Nanobody variants against a bacterial DNA repair methyltransferase

The target is a bacterial methylated-DNA--protein-cysteine methyltransferase, which repairs DNA by moving a methyl group from a damaged base onto one of its own cysteines.

Target sequence: MTHTFIDSPIGTLTLVRNDAGLSGLFMPEHKPAPDEAIFGARKHAAFADAIEQFGEYWAGERTDFDLPLAPAGTAFQLRVWSALRTIPHGQTRTYGWIAEQIGQPTAVRAVGLANGRNPLSIVVPCHRVVGASGALTGYAGGVERKRFLLDHEAGAALDLSGSADSGTAGRRGAERSGAAGLDSVA

Starting nanobody (VHH) sequence: EVQLVESGGGLVQPGGSLRLSCAASGFRFRFAGSAWYRQAPGKGRELVAGINVLNSTDYADSVKGRFTISRDNAKNTLYLQMNSLRPEDTAVYYCAANRYTSSFEESSFPEWGQGTLVTVSS

Residues are numbered sequentially along each chain, with no antibody numbering scheme. The site on the target joins a strand and loop from D7 to T12, a helical patch around W58 and A59, and a helix bearing E144, R145, F148, D151 and H152. The binder meets that last helix with its CDR1 and CDR2 loops, while CDR3 lies against the other two parts.

All structures and binding outcomes here are predictions from a modelled interface, not measurements. Every mutation is in the binder, and each variant is built from and compared with the best design so far, initially the starting nanobody.

Problem. Binder L54 in CDR2 rests against target E144 and R145, while R99 in CDR3 grazes target P9, W58 and A59. What does L54F+R99K do?

Solution. The modelled interaction gets weaker, and neither mutation is kept. The variant has no reliable placement on the target, so its contacts are unknown. A rigid ring may fit less well than leucine, or lysine may replace arginine poorly despite keeping its charge.

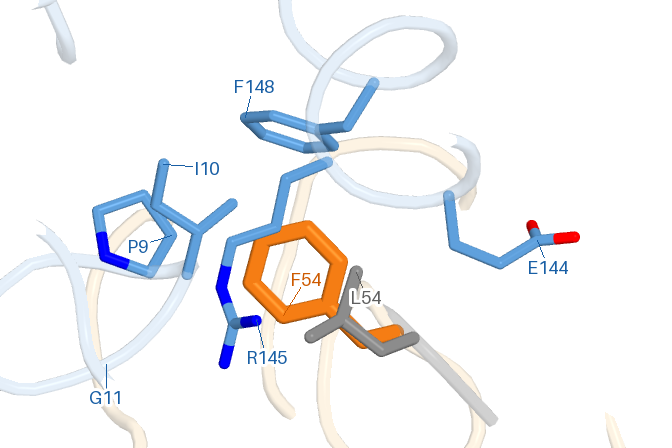
L54F is laid onto the earlier pose near target E144, R145 and F148, with the old side chain gray, the new one orange and target residues blue. Dashes in these pictures mark polar contacts in a single prediction; the text counts only contacts that most of the models share.

Problem. The backbone of binder S102 in CDR3 hydrogen bonds to the backbone of target S8. How does S102E fare?

Solution. It brings a large predicted loss and is dropped. No dependable pose shows why, but a bond between backbones holds the chains close, which may leave little room for a long, charged glutamate.

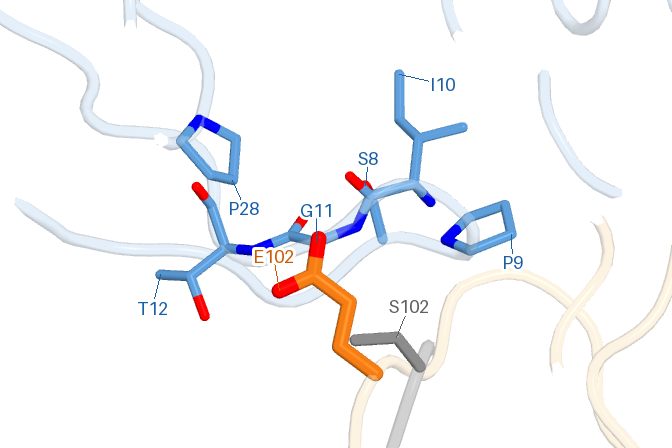
S102E is overlaid on the earlier pose beside target S8, P9 and G11.

Problem. Binder F31 in CDR1 lies against target F148, D151 and H152, and binder S102 bonds to target S8. What follows from F31R+S102N?

Solution. The pair is expected to reduce affinity and is set aside. Arginine could in principle pair with target D151, but the geometry is too uncertain to support that. Losing the aromatic ring or enlarging the serine could each be responsible.

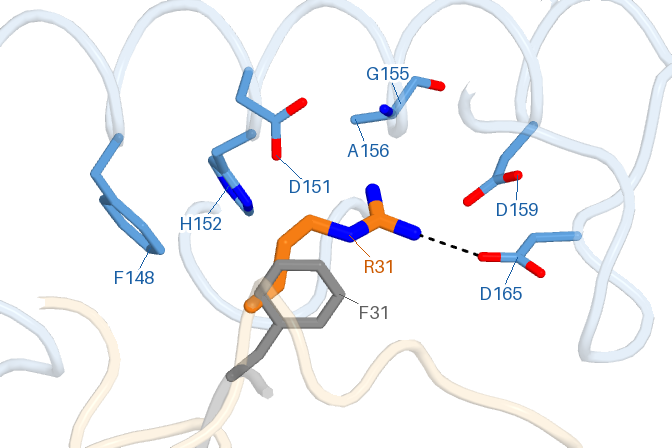
F31R is shown with target F148, D151 and H152.

Problem. Binder R30 in CDR1 leans on target F148 and forms a salt bridge with target D151. Binder V53 in CDR2 touches target P9 and F148. What is the effect of R30K+V53A?

Solution. The modelled interaction gets much weaker, so both original residues stay. The complex is not reliably placed. Lysine lacks arginine's flat guanidinium group and alanine is smaller than valine, so either might loosen the packing around target F148.

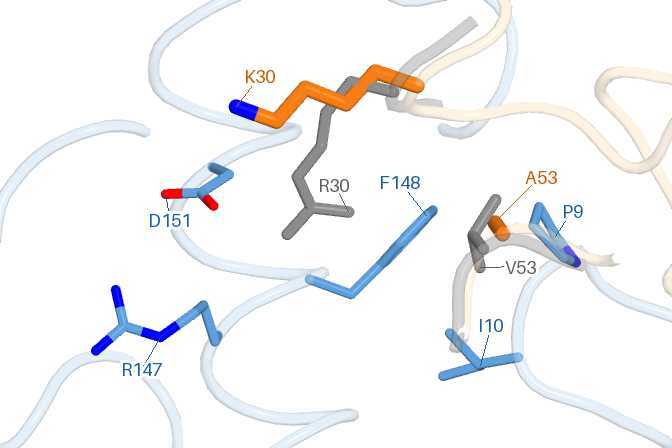
R30K+V53A appears with target P9, F148 and D151.

Problem. V53I adds one carbon to the binder side chain that sits against target P9 and F148. How does the design respond?

Solution. A large predicted loss rules it out. With no trustworthy pose the cause is an inference, but isoleucine is also hydrophobic and branched, which points to size or shape.

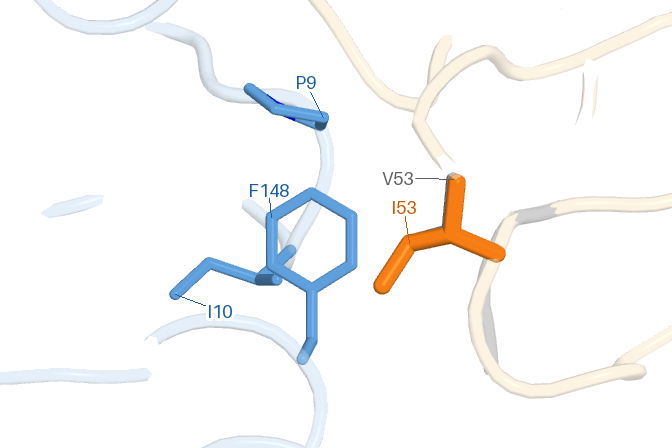
V53I is superimposed on the earlier pose among target P9, I10 and F148.

Problem. V53Y puts an aromatic ring in place of the same valine, next to target P9 and F148. What happens?

Solution. Affinity is expected to fall sharply, and valine stays. Rings often stack well on proline and phenylalanine, but no convincing arrangement emerges here. Together with V53I, this suggests a space that takes little more than valine.

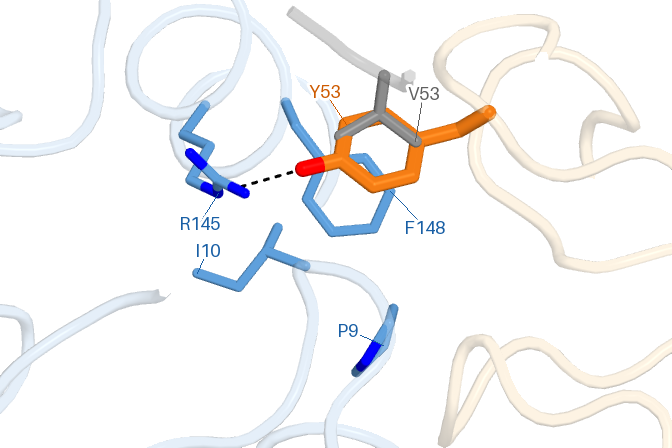
V53Y is drawn with target P9, I10, R145 and F148.

Problem. Binder S102 holds target S8 through its main chain. What comes of removing its side chain with S102G?

Solution. The modelled interaction gets weaker, though less so than with glutamate, and serine is retained. Glycine can make the same backbone bond, but the uncertain pose leaves its survival unknown. Serine's hydroxyl may contribute, or glycine may make the loop too flexible.

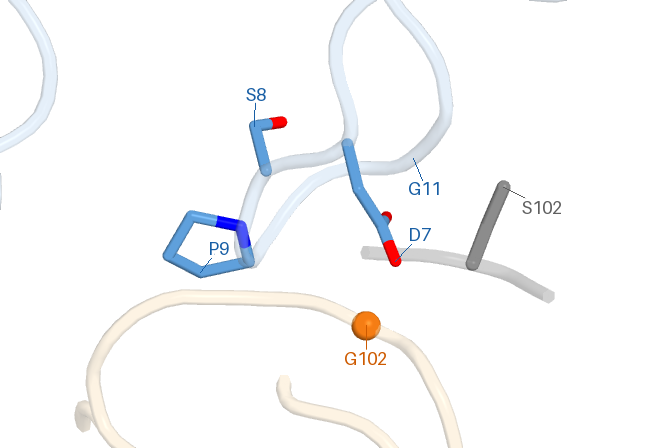
S102G is shown beside target D7, S8, P9 and G11.

Problem. In CDR3, binder R99 brushes target P9, W58 and A59, and binder Y100 rests on target A59. What does R99I+Y100E do?

Solution. The predicted loss is large, and the pair is discarded without a dependable structure to explain it. Glutamate probably suits a nonpolar patch less well than tyrosine does, but removing the arginine may also matter.

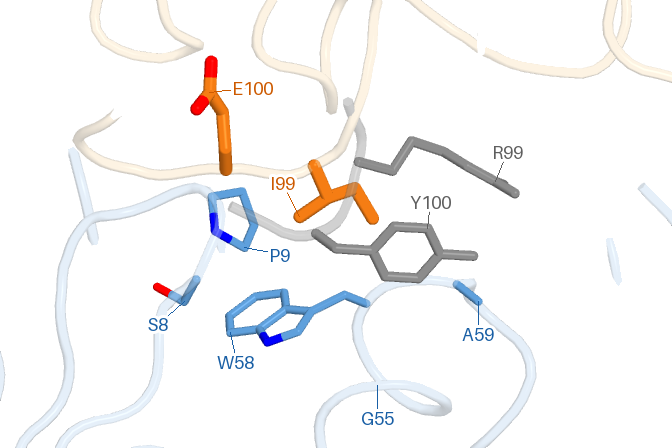
R99I+Y100E is laid onto the earlier pose near target P9, G55, W58 and A59.

Problem. In CDR1, binder G26 has no lasting contact with the target, whereas R30 engages target F148 and D151. How does G26N+R30G compare?

Solution. It is expected to reduce affinity greatly and is not kept. Its placement is uncertain, but glycine cannot supply arginine's packing or salt bridge. That is a plausible cause, although G26N might also disturb the loop.

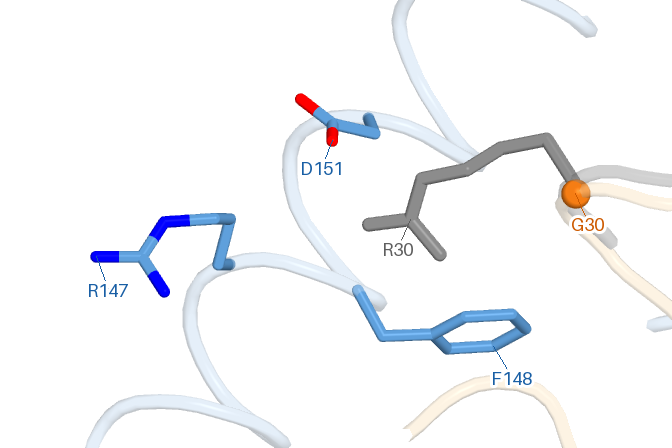
R30G is overlaid on the earlier pose by target R147, F148 and D151.

Problem. Binder F109 in CDR3 makes no consistent contact with the target. What is the result of F109M?

Solution. The result is a predicted loss, so phenylalanine stays. There is no reliable pose, and contacts do not explain the outcome. The ring may help support CDR3 from within the nanobody.

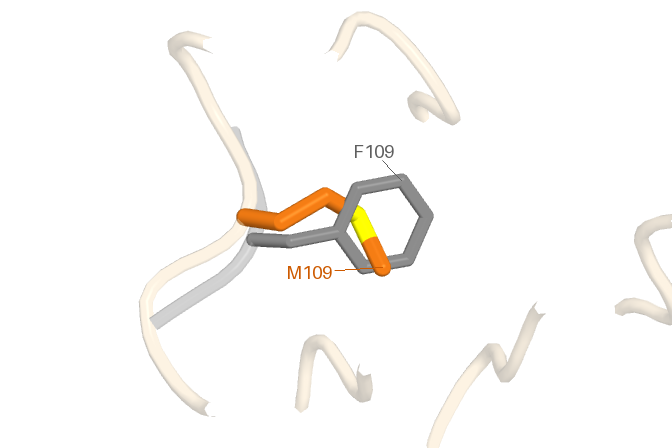
F109M is shown with no target residue near enough to draw.

Problem. Binder F31 sits against target F148, D151 and H152, and binder R99 lightly touches target P9, W58 and A59. What about F31T+R99H?

Solution. The modelled interaction becomes far weaker, and the variant is dropped. Its contacts cannot be read with confidence. Threonine would cover less of the target helix than phenylalanine, but its effect cannot be separated from that of the histidine.

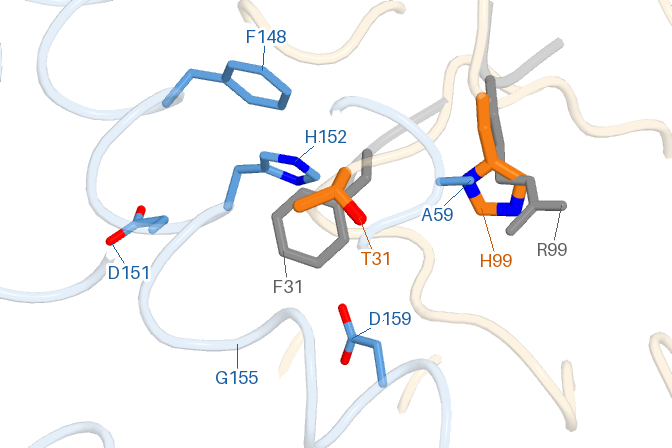
F31T+R99H appears with target A59, F148, D151 and H152.

Problem. L54Y replaces the binder leucine that lies along target E144 and R145. How does it fare?

Solution. A large drop in affinity is predicted, and leucine remains. No settled pose is available. Both variants with a ring here lose ground, which suggests that a smaller aliphatic group fits better against the carbon stems of these charged target residues.

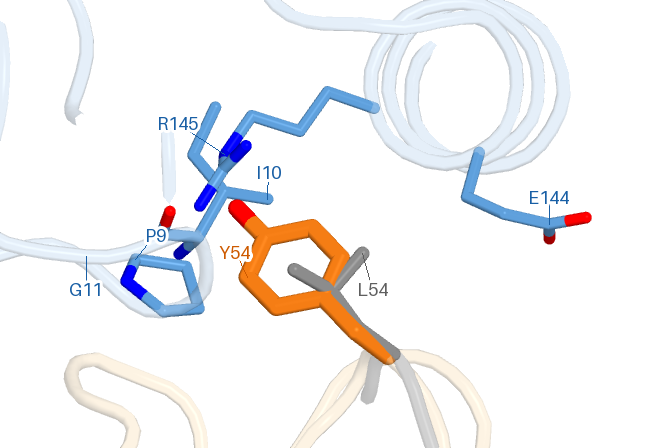
L54Y is superimposed on the earlier pose near target I10, E144 and R145.

Problem. Binder R30 meets target F148 and D151, and binder S102 pairs with the backbone of target S8. What does R30K+S102V bring?

Solution. It brings a large predicted loss and is rejected, with its geometry unresolved. Branched valine may crowd the backbone pairing, or lysine may fall short of arginine. R30K never appears alone, so its share is unknown.

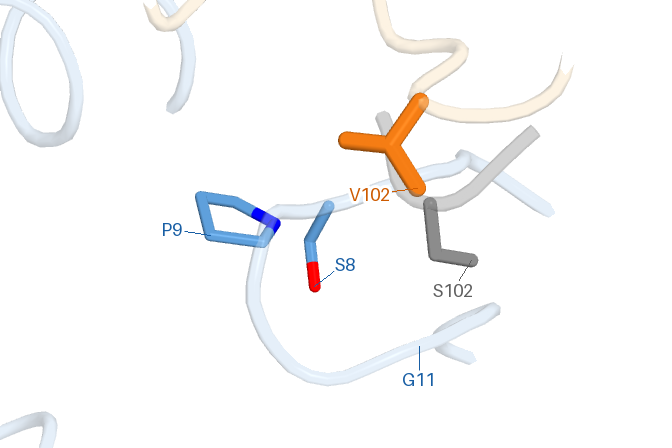
S102V is drawn beside target S8, P9 and G11.

Problem. Binder S103 in CDR3 has no stable contact with the target. What is the effect of S103R?

Solution. The modelled interaction gets stronger, and S103R is carried forward in the best design so far. The new arginine forms a salt bridge with target D7, the pose shifts, and binder Y100 now also rests on target W58. The likely reason is that a long, positive side chain reaches a carboxylate that serine could not, perhaps helped by the added aromatic packing.

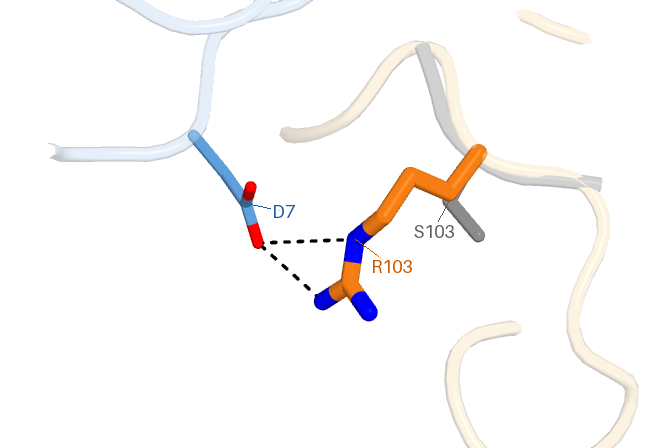
S103R is shown with target D7.

Problem. In the design carrying S103R, F31Y adds a hydroxyl to the binder ring touching target F148, D151 and H152. What happens?

Solution. This is expected to reduce affinity greatly, so phenylalanine is kept. No credible pose accounts for the size of the loss. The hydroxyl may be awkward on a rigid ring here, but polarity alone is a doubtful explanation, since the earlier variant containing F31R shows a milder loss against its own parent.

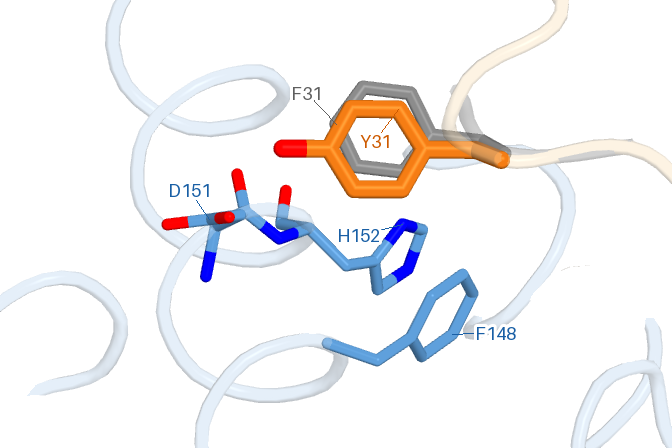
F31Y is laid onto the earlier pose against target F148, D151 and H152.

Problem. Binder R28 in CDR1 has no regular partner on the target, while Y100 now lies on target W58 and A59. How does R28L+Y100L do?

Solution. The modelled interaction gets much weaker, and both mutations are left behind. The new contacts are uncertain. Both variants that replace Y100 suffer large losses, consistent with a need for its broad ring, but each also removes an arginine elsewhere.

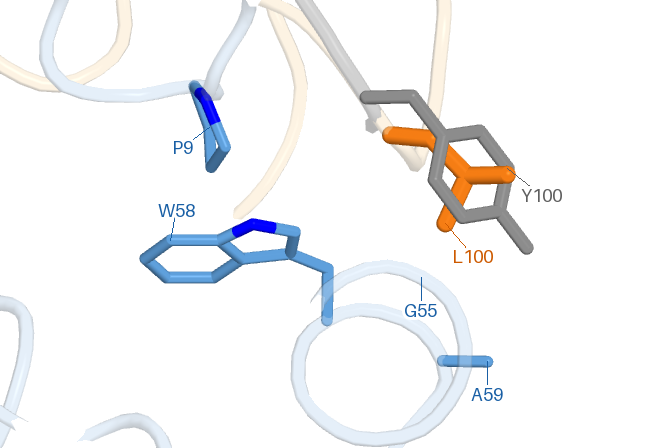
Y100L is overlaid on the earlier pose near target G55, W58 and A59.

Problem. Neither binder G33 in CDR1 nor binder P110 in CDR3 touches the target consistently. What follows from G33T+P110S?

Solution. The pair is expected to enhance affinity and joins S103R in the best design so far. Binder T33 just grazes target P9, and S110 still has no lasting contact. As the pose shifts, binder T101 trades packing against target D7 for a hydrogen bond to it. The backbone of binder S102 also bonds to that aspartate, and binder R103 settles against it.

The benefit may therefore be largely indirect. Glycine and proline both strongly influence backbone shape, so replacing them could reseat the loops, though neither mutation can be credited alone.

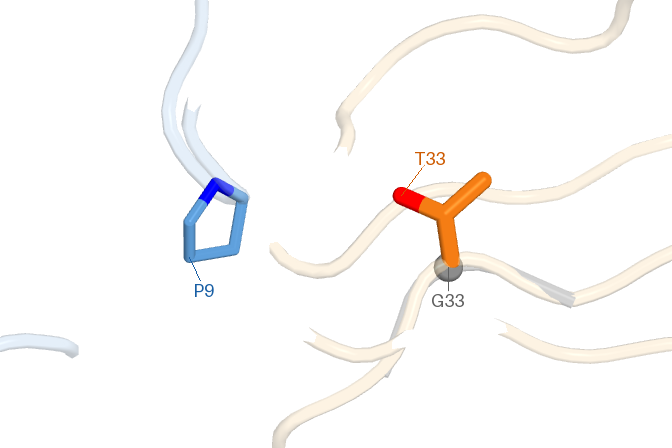
G33T is shown near target P9, with the old binder laid onto the new pose.

Problem. Binder R99 now skims target P9, W58, A59 and G60, and binder T101 hydrogen bonds to target D7. What does R99L+T101Y do?

Solution. It gives a large predicted loss and is not adopted. Binder Y101 lies against target D7 without the hydrogen bond, and L99 brushes only target P9 and W58. In the shifted pose, binder L54 gains contact with target I10 and binder S102 with target P9, but binder Y100 leaves target W58. The new packing probably fails to repay what is lost, and either mutation could be the cause.

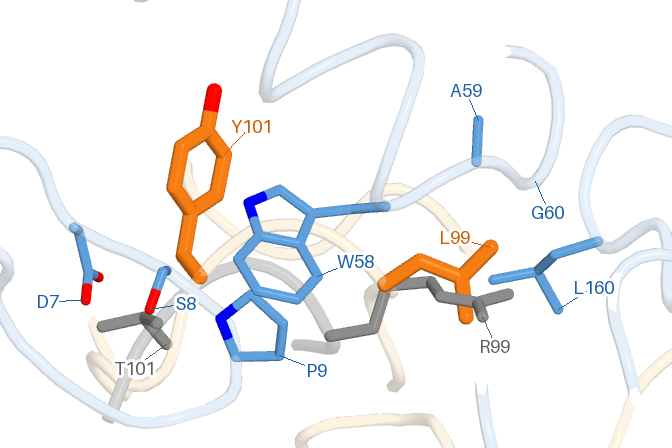
R99L+T101Y appears with target D7, P9, W58, A59 and G60.

The best design overall is the starting nanobody with G33T+S103R+P110S. It shows a large predicted gain over the start, and its interface is modelled with confidence.

Final sequence: EVQLVESGGGLVQPGGSLRLSCAASGFRFRFATSAWYRQAPGKGRELVAGINVLNSTDYADSVKGRFTISRDNAKNTLYLQMNSLRPEDTAVYYCAANRYTSRFEESSFSEWGQGTLVTVSS

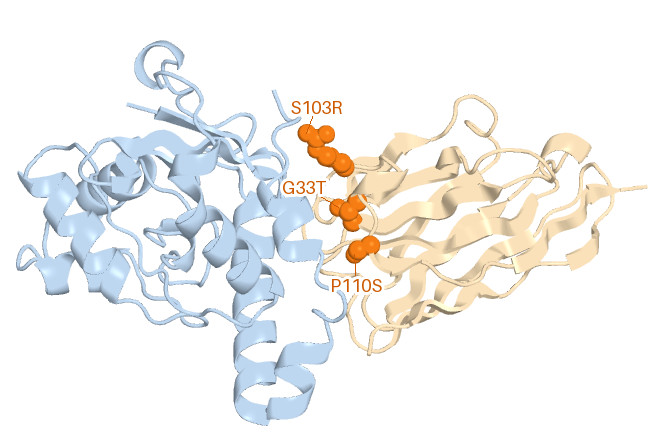
The whole final complex is shown with the target pale blue, the binder pale orange and the side chains that differ from the start as orange spheres.

The predictions favor a binder that surrounds target F148 with closely fitted side chains. Binder R30 lies against that ring and forms a salt bridge with target D151, binder F31 covers target F148, D151 and H152, and binder V53 adds a compact hydrophobic contact. Beside them, binder L54 offers an aliphatic surface to target E144 and R145.

In CDR3, the predictions favor an aromatic Y100 against target G55, W58 and A59, followed by polar partners for target D7 and S8. These are binder T101 as a hydrogen bonder, a small S102 pairing with the target backbone, and a long, positive R103. Binder T33 and S110 are favored as a pair, possibly for how they seat the loops.

The clearest changes to avoid in the binder are larger residues at 53, tyrosine at 31 or 54, glutamate or glycine at 102, and methionine at 109. Replacing R30, R99, Y100 or T101 is also disfavored, though only on the evidence of paired mutations. Against this target, predicted affinity improves when the residues already making contact are kept and neighboring positions add to the interface, especially around target D7.